A lone cysteine, in a loop just ahead of a proline that starts a helix, marked the binding site on YtxJ, a redox-active protein of the bacillithiol system from Bacilli. The design was a helical minibinder of 69 residues. Every structure and effect described here came from computation, and none was measured.

Target sequence: MIEVSTENEWQEQVSHVMTPYLLFKHSTTCPISAGAYREVVRFDQRGELPIYLVKVIESRPLSLQLADVFHVPHASPQVILMNKGNPVWNTSHGRITEKNLLAAVSSVSNL

Starting binder: NPPPEFTERDERLMREFSDILFEQGEERARRILDRMRREAGDNPHDRAMYRALRQIFEEVKAELEARRQ

In the starting model, binder M14, A52, Q55 and I56 gathered around target P31, the neighbour of cysteine C30. Binder helix 1 ran along the target's H93–R95 loop and reached target R38, while helix 3 extended past target H93 towards A75 and P73. Each variant carried mutations in the binder and was compared with the template, the best design up to that point.

The D19N/V60I variant was predicted to gain affinity for the target. Position 19, on helix 1, only grazed target G94 and R95 before and after losing its charge. Position 60, on helix 3, still rested against target H93, now with an extra methyl group. Closer packing was possible, but the contacts did not explain the gain. This variant became the template.

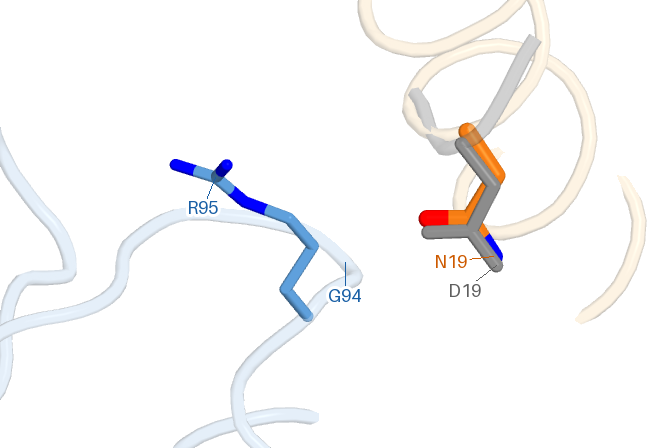
D19N beside target G94 and R95, with the old side chain in gray, the new one in orange and target residues in blue. These views use one predicted model apiece and draw its polar contacts as dashes; a bond that most other predictions lack is treated as absent in the text.

In this binder, E11G with Q55F sharply reduced predicted binding. E11 had formed a salt bridge with target R38, and Q55 had lain against target P31. Glycine removes that charge and tends to loosen a helix, while phenylalanine may have crowded the proline. The model gave no reliable placement for the variant, and the template was kept.

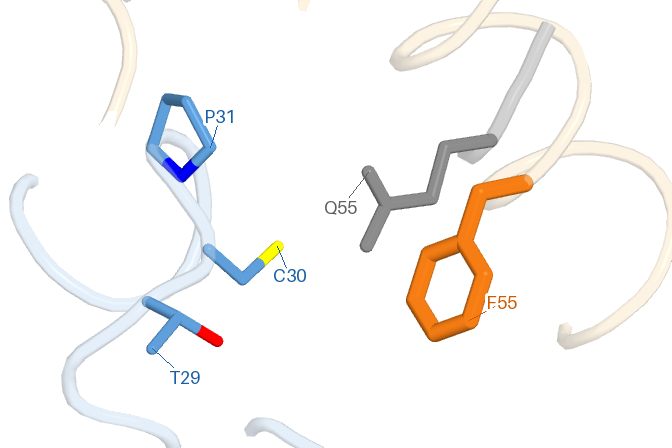
Q55F with target T29, C30 and P31.

Under the I60H/R67Y variant, the modelled interaction was strongly disfavoured. I60 had offered target H93 a nonpolar surface, and R67, near the end of helix 3, had touched target P73 and hydrogen-bonded to N90. Either of the stiff rings replacing them might have fitted poorly, but the complex was too uncertain to tell.

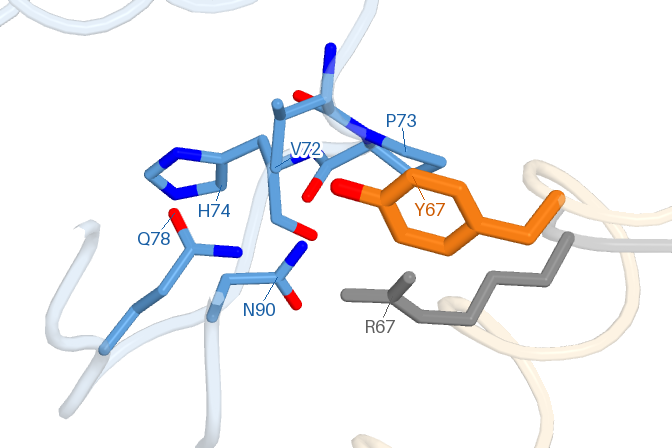
R67Y laid onto the template's pose, with target P73, H74 and N90.

S18M with F22K was expected to make the design bind much worse, and left it without a dependable binding mode. The small S18 had hydrogen-bonded to the backbone of target G94, and methionine is longer and has no hydroxyl. F22 had covered target H93 and R95, where a lysine would probably meet repulsion from the arginine.

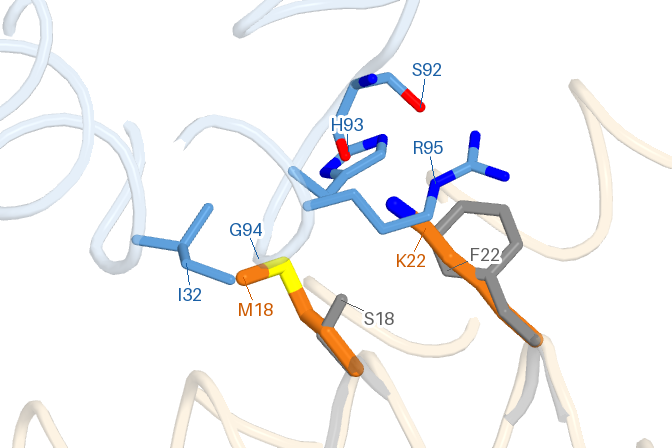
S18M and F22K laid onto the template's pose, with target H93, G94 and R95.

The predicted interaction suffered badly in the N19S/R67Q variant, which could not be placed with confidence. N19 had been marginal to the interface, whereas R67 had reached target P73 and N90. Glutamine can hydrogen-bond but is shorter than arginine, so lost reach was a plausible cause, though N19S could not be excluded.

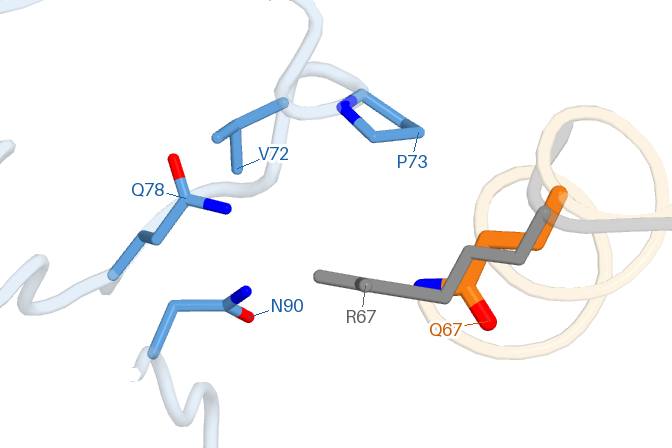
R67Q with target V72, P73, Q78 and N90.

The I60M/R67H variant was predicted to lose affinity. M60 still lay against target H93 and H67 against target P73, but the hydrogen bond from position 67 to target N90 was gone. Binder E63 also traded its hydrogen bond to target S92 for one to the S76 backbone. The shorter histidine may have anchored the helix end less well. The template stayed as it was.

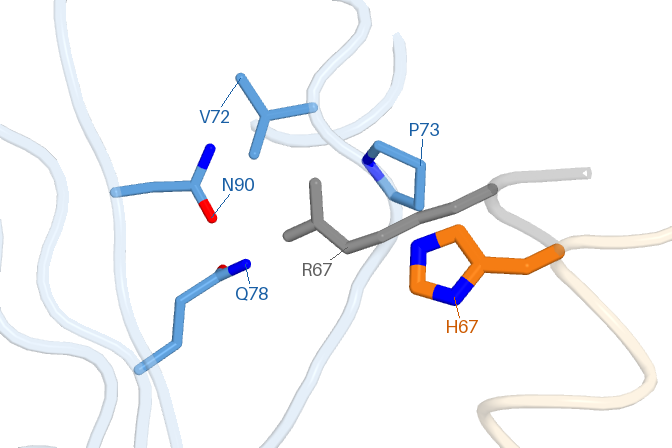
R67H with target V72, P73, Q78 and N90.

In this binder, E23D with E63I boosted computed binding. E23, on helix 1, had made no lasting contact, but D23 formed a salt bridge with target R95. E63 had paired with that arginine, lain against target A75 and hydrogen-bonded to S92 and H93, whereas I63 only brushed the area. Helix 1 gained contacts with target P31, H93 and G94, while binder A52 and R67 left target P31 and P73, respectively. Engaging R95 from helix 1 may have outweighed the losses. This became the template.

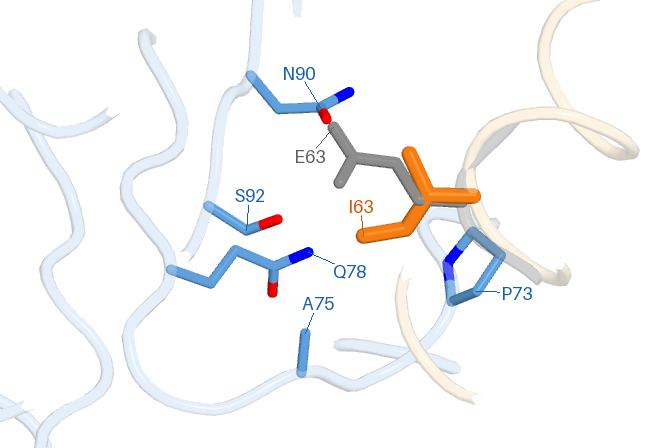
E63I with target P73, A75, N90 and S92, the old binder laid onto the new pose.

Under the F22E/E39R variant, interaction with the target was predicted to be heavily disfavoured, and no trustworthy complex emerged. F22 had leaned on target R95, a reasonable partner for glutamate. Binder E39, on helix 2, had made no consistent target contact, so any effect of reversing its charge was probably indirect. The contacts left the loss unexplained.

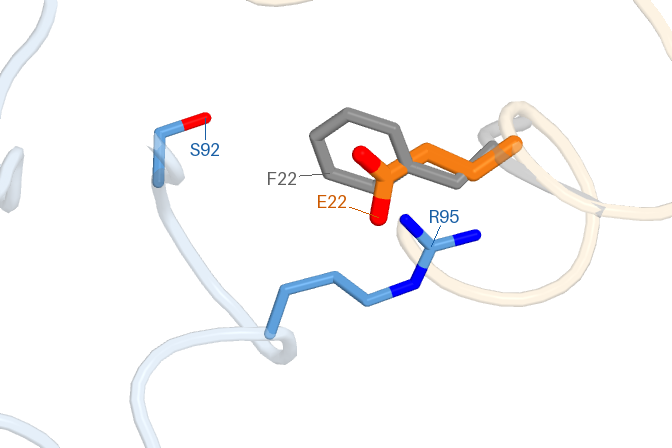
F22E laid onto the template's pose, with target S92 and R95.

E59N with R67W was expected to make the design bind far worse. E59, on helix 3, had touched target A75 and hydrogen-bonded to H93 and the S76 backbone, while R67 had bonded to both the side chain and backbone of target N90. A shorter asparagine and a bulky tryptophan probably could not sustain that polar network, although the variant's placement was too doubtful to show it.

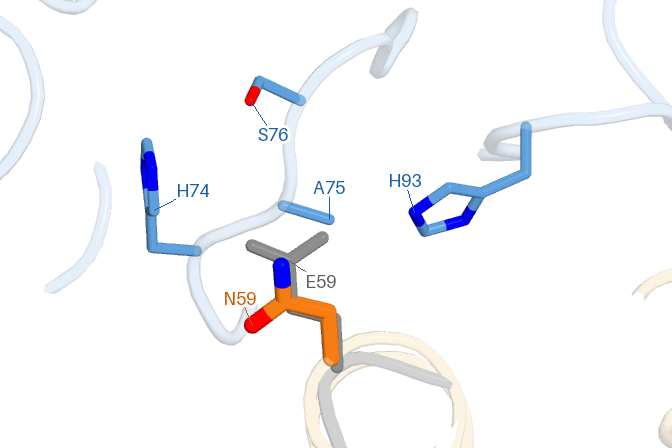
E59N laid onto the template's pose, with target A75, S76 and H93.

The modelled interaction benefited greatly in the E11W/I63E variant, and the binder shifted on the target. E11 had been touching target P31, whereas W11 lay across target A34, G35 and R38. Alanine and glycine leave a helix face open, which suits a broad, flat ring. The restored E63 met target A75 and hydrogen-bonded to H93 and the S76 backbone, where isoleucine had made little contact.

Binder F6 and M14 came away from target P31, and M14 also left I32. New salt bridges joined binder E8 to target R38 and R42, and binder R15 to target E39. The gain could not be divided between the two mutations, and both passed into the new template.

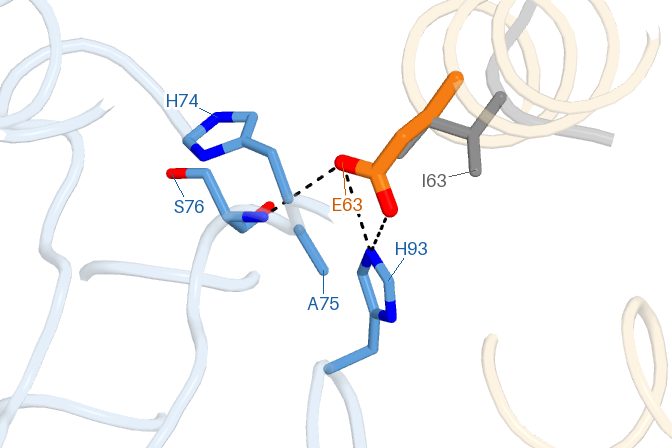
I63E with target H74, A75, S76 and H93, the old binder laid onto the new pose.

The W11F/R15H variant was predicted to lose much of the template's affinity. F11 covered the same target residues as tryptophan, with a smaller ring. H15 stayed on target G94 and hydrogen-bonded to its backbone, but lost the salt bridge to target E39, which now had the like charge of binder E8 nearby. Reduced coverage and poorer charge pairing could both have contributed.

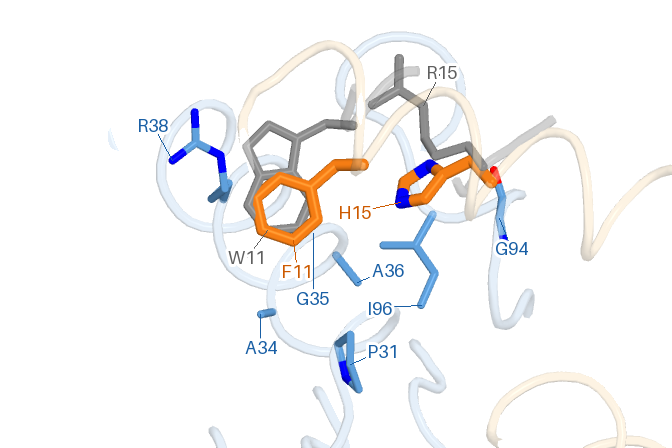
R15H and W11F with target A34, G35, R38 and G94.

In this binder, F22L with E59R greatly reduced expected binding and left the docking uncertain. F22 had rested on target H93, and leucine gave up that aromatic contact. E59 had sat against target C30, where a longer, positively charged arginine may have been hard to accommodate.

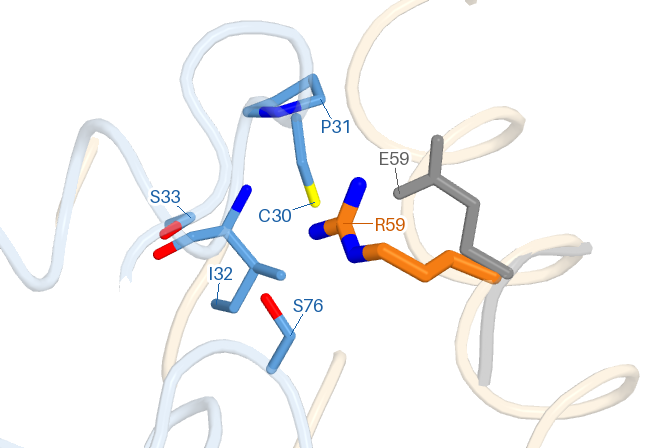
E59R laid onto the template's pose, with target C30, I32 and S76.

Under the R15L/E59Y variant, the computed interaction was strongly disfavoured. Y59 kept the contact with target C30, added I32 and hydrogen-bonded to the side chain and backbone of S76. L15 touched target G35, E39 and G94 but could form no salt bridge, and binder Q55 lost its hydrogen bond to the target T29 backbone. Placing a nonpolar group against E39 may have cost more than the tyrosine supplied.

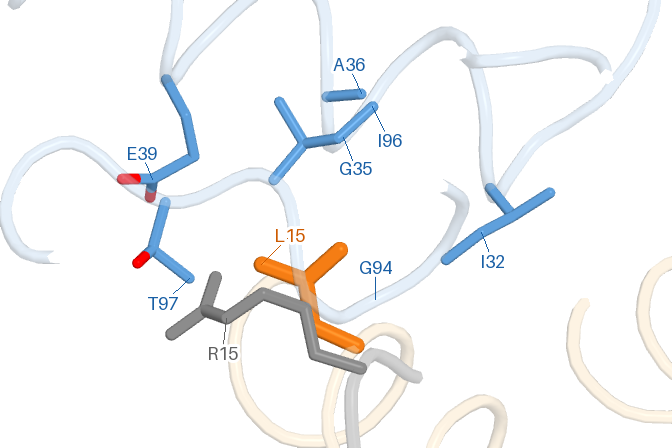
R15L with target G35, E39 and G94.

N19Q with E63L was predicted to make the design bind much worse, with no convincing complex. N19 had sat against target G94, and glutamine added length there. Leucine could not reproduce the hydrogen bonds from E63 to target H93 and S76. Isoleucine had been tolerated at 63 before the binder shifted, so any need for a polar group probably depended on the pose.

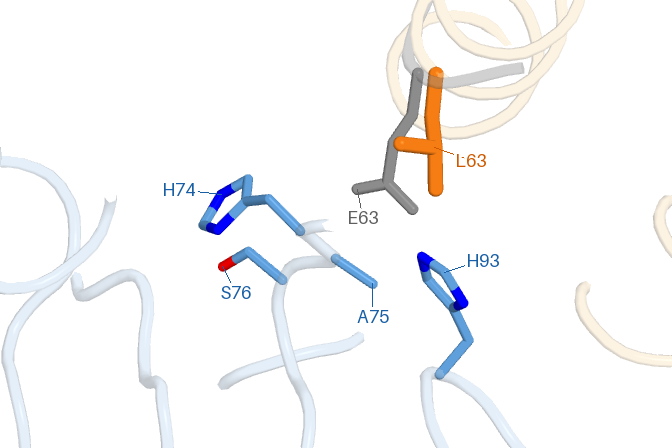
E63L laid onto the template's pose, with target A75, S76 and H93.

The expected interaction suffered severely in the S18L/Q55R variant, whose position on the target was unresolved. S18 had fitted against target I32 while bonding to the G94 backbone, and leucine, like methionine earlier, added bulk and removed the hydroxyl. Q55 had touched target P31 and bonded to the T29 backbone, a close fit that arginine might have overshot.

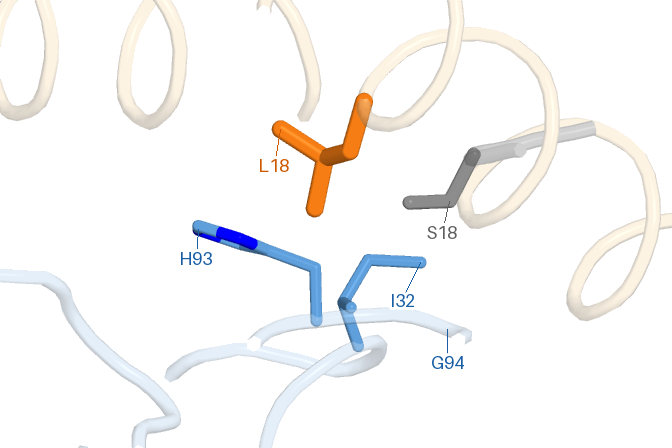
S18L with target I32, H93 and G94.

The F22E/E59H variant was predicted to gain affinity. E22 kept phenylalanine's contact with target H93, added a hydrogen bond to it and formed a salt bridge with target R95. H59 stayed against target C30 and hydrogen-bonded to the side chain and backbone of S76. These polar pairings apparently outweighed the lost contacts of binder N19 with target G94 and binder Q55 with target T29. The earlier loss with F22E may therefore have reflected E39R or the older pose. This variant became the template.

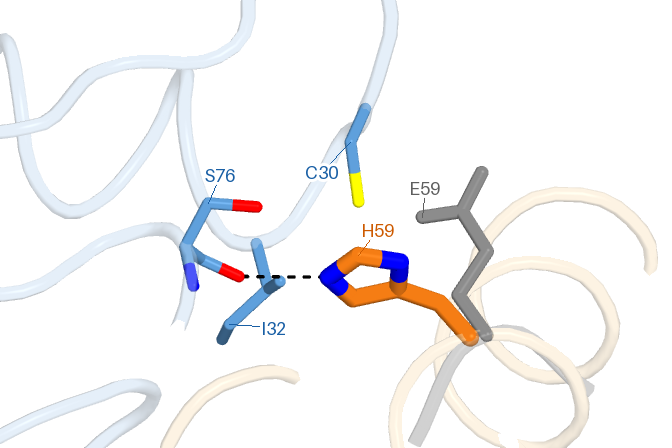
E59H with target C30, I32 and S76.

In this binder, R15I with I56V sharply reduced modelled binding. I15 still touched target G94 but gave up the salt bridge to target E39. The smaller V56 kept target I32 and no longer reached P31. Binder M14 moved onto both of those residues, apparently without making up for the lost charge pair and thinner packing.

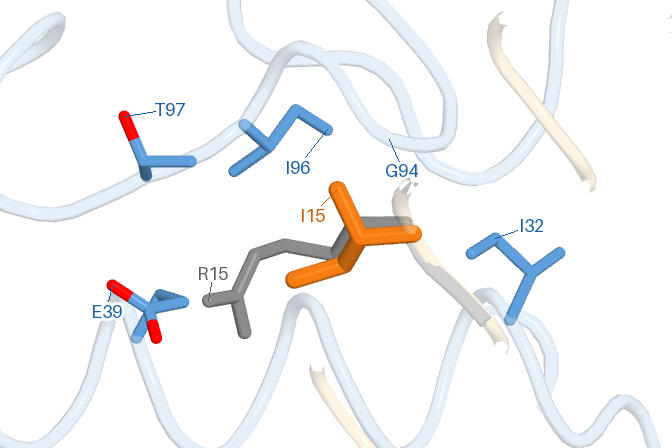
R15I with target I32, E39 and G94.

Under the D23Q/H59R variant, the predicted interaction was heavily disfavoured, and the binder could not be reliably positioned. Glutamine removed the charge that D23 had paired with target R95. Arginine replaced the compact ring that had fitted against target C30 and S76. Both variants with R59 had now fared badly, though neither tested it alone.

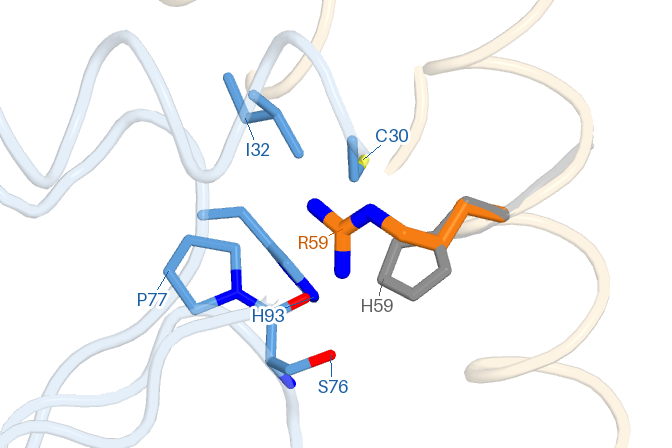
H59R laid onto the template's pose, with target C30, I32 and S76.

R15H with A52Q was expected to make the design bind far worse. H15 touched target I32 and G94 and bonded to the G94 backbone, but the salt bridge to target E39 was again missing. Q52 remained against target P31, as alanine had, while binder N19 lost touch with target R95. The missing salt bridge, shared by every variant at position 15, was the likeliest cause. The template was retained.

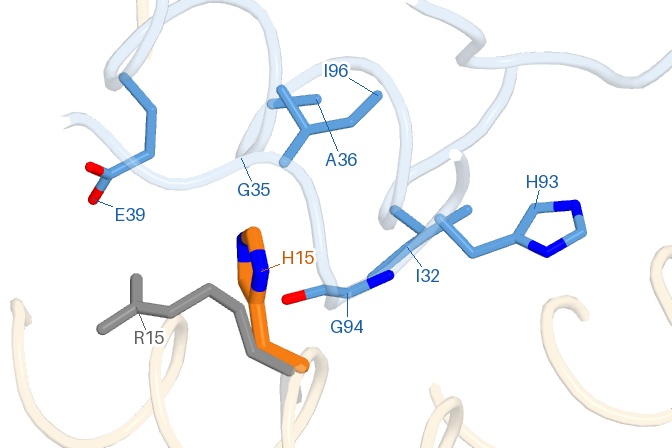
R15H with target I32, E39 and G94.

The best design overall was the F22E/E59H template, which differed from the start by E11W, D19N, F22E, E23D, E59H and V60I. It was predicted to bind far better than the starting binder, with a confidently modelled interface.

Final binder: NPPPEFTERDWRLMREFSNILEDQGEERARRILDRMRREAGDNPHDRAMYRALRQIFEHIKAELEARRQ

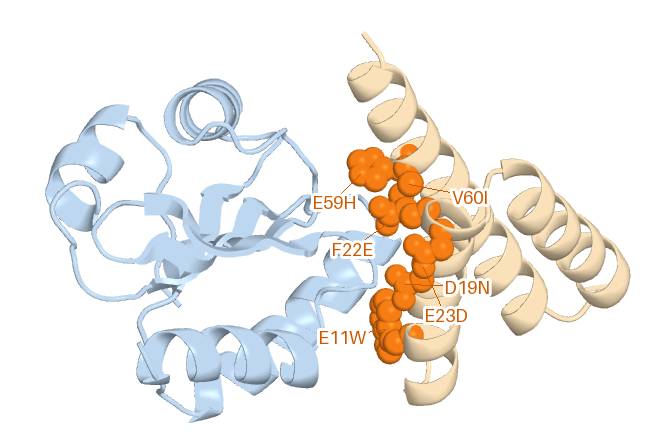
The whole final complex, with the target in pale blue, the binder in pale orange and side chains that differ from the start as orange spheres.

Because mutations came in pairs, the preferences at single positions remained inferences. On binder helix 1, the predictions favoured a broad aromatic ring at 11 over target A34 and G35, flanked by matched charges: glutamate at 8 for target R38 and R42, and arginine at 15 for target E39. They also favoured a small hydrogen-bonding serine at 18 against the target G94 backbone, and acidic residues at 22 and 23 for target H93 and R95.

On helix 3, they favoured keeping A52, Q55 and I56 around target P31, with isoleucine at 60 against target H93. The polar stretch beyond was best met by histidine at 59 for target C30 and S76, glutamate at 63 for target S76 and H93, and a long arginine at 67 reaching the target backbone at H74. The changes to avoid, on these predictions, were replacing arginine at 15 or 67, adding bulk at 18 or 55, putting arginine at 59, and removing negative charge or adding positive charge opposite target R95.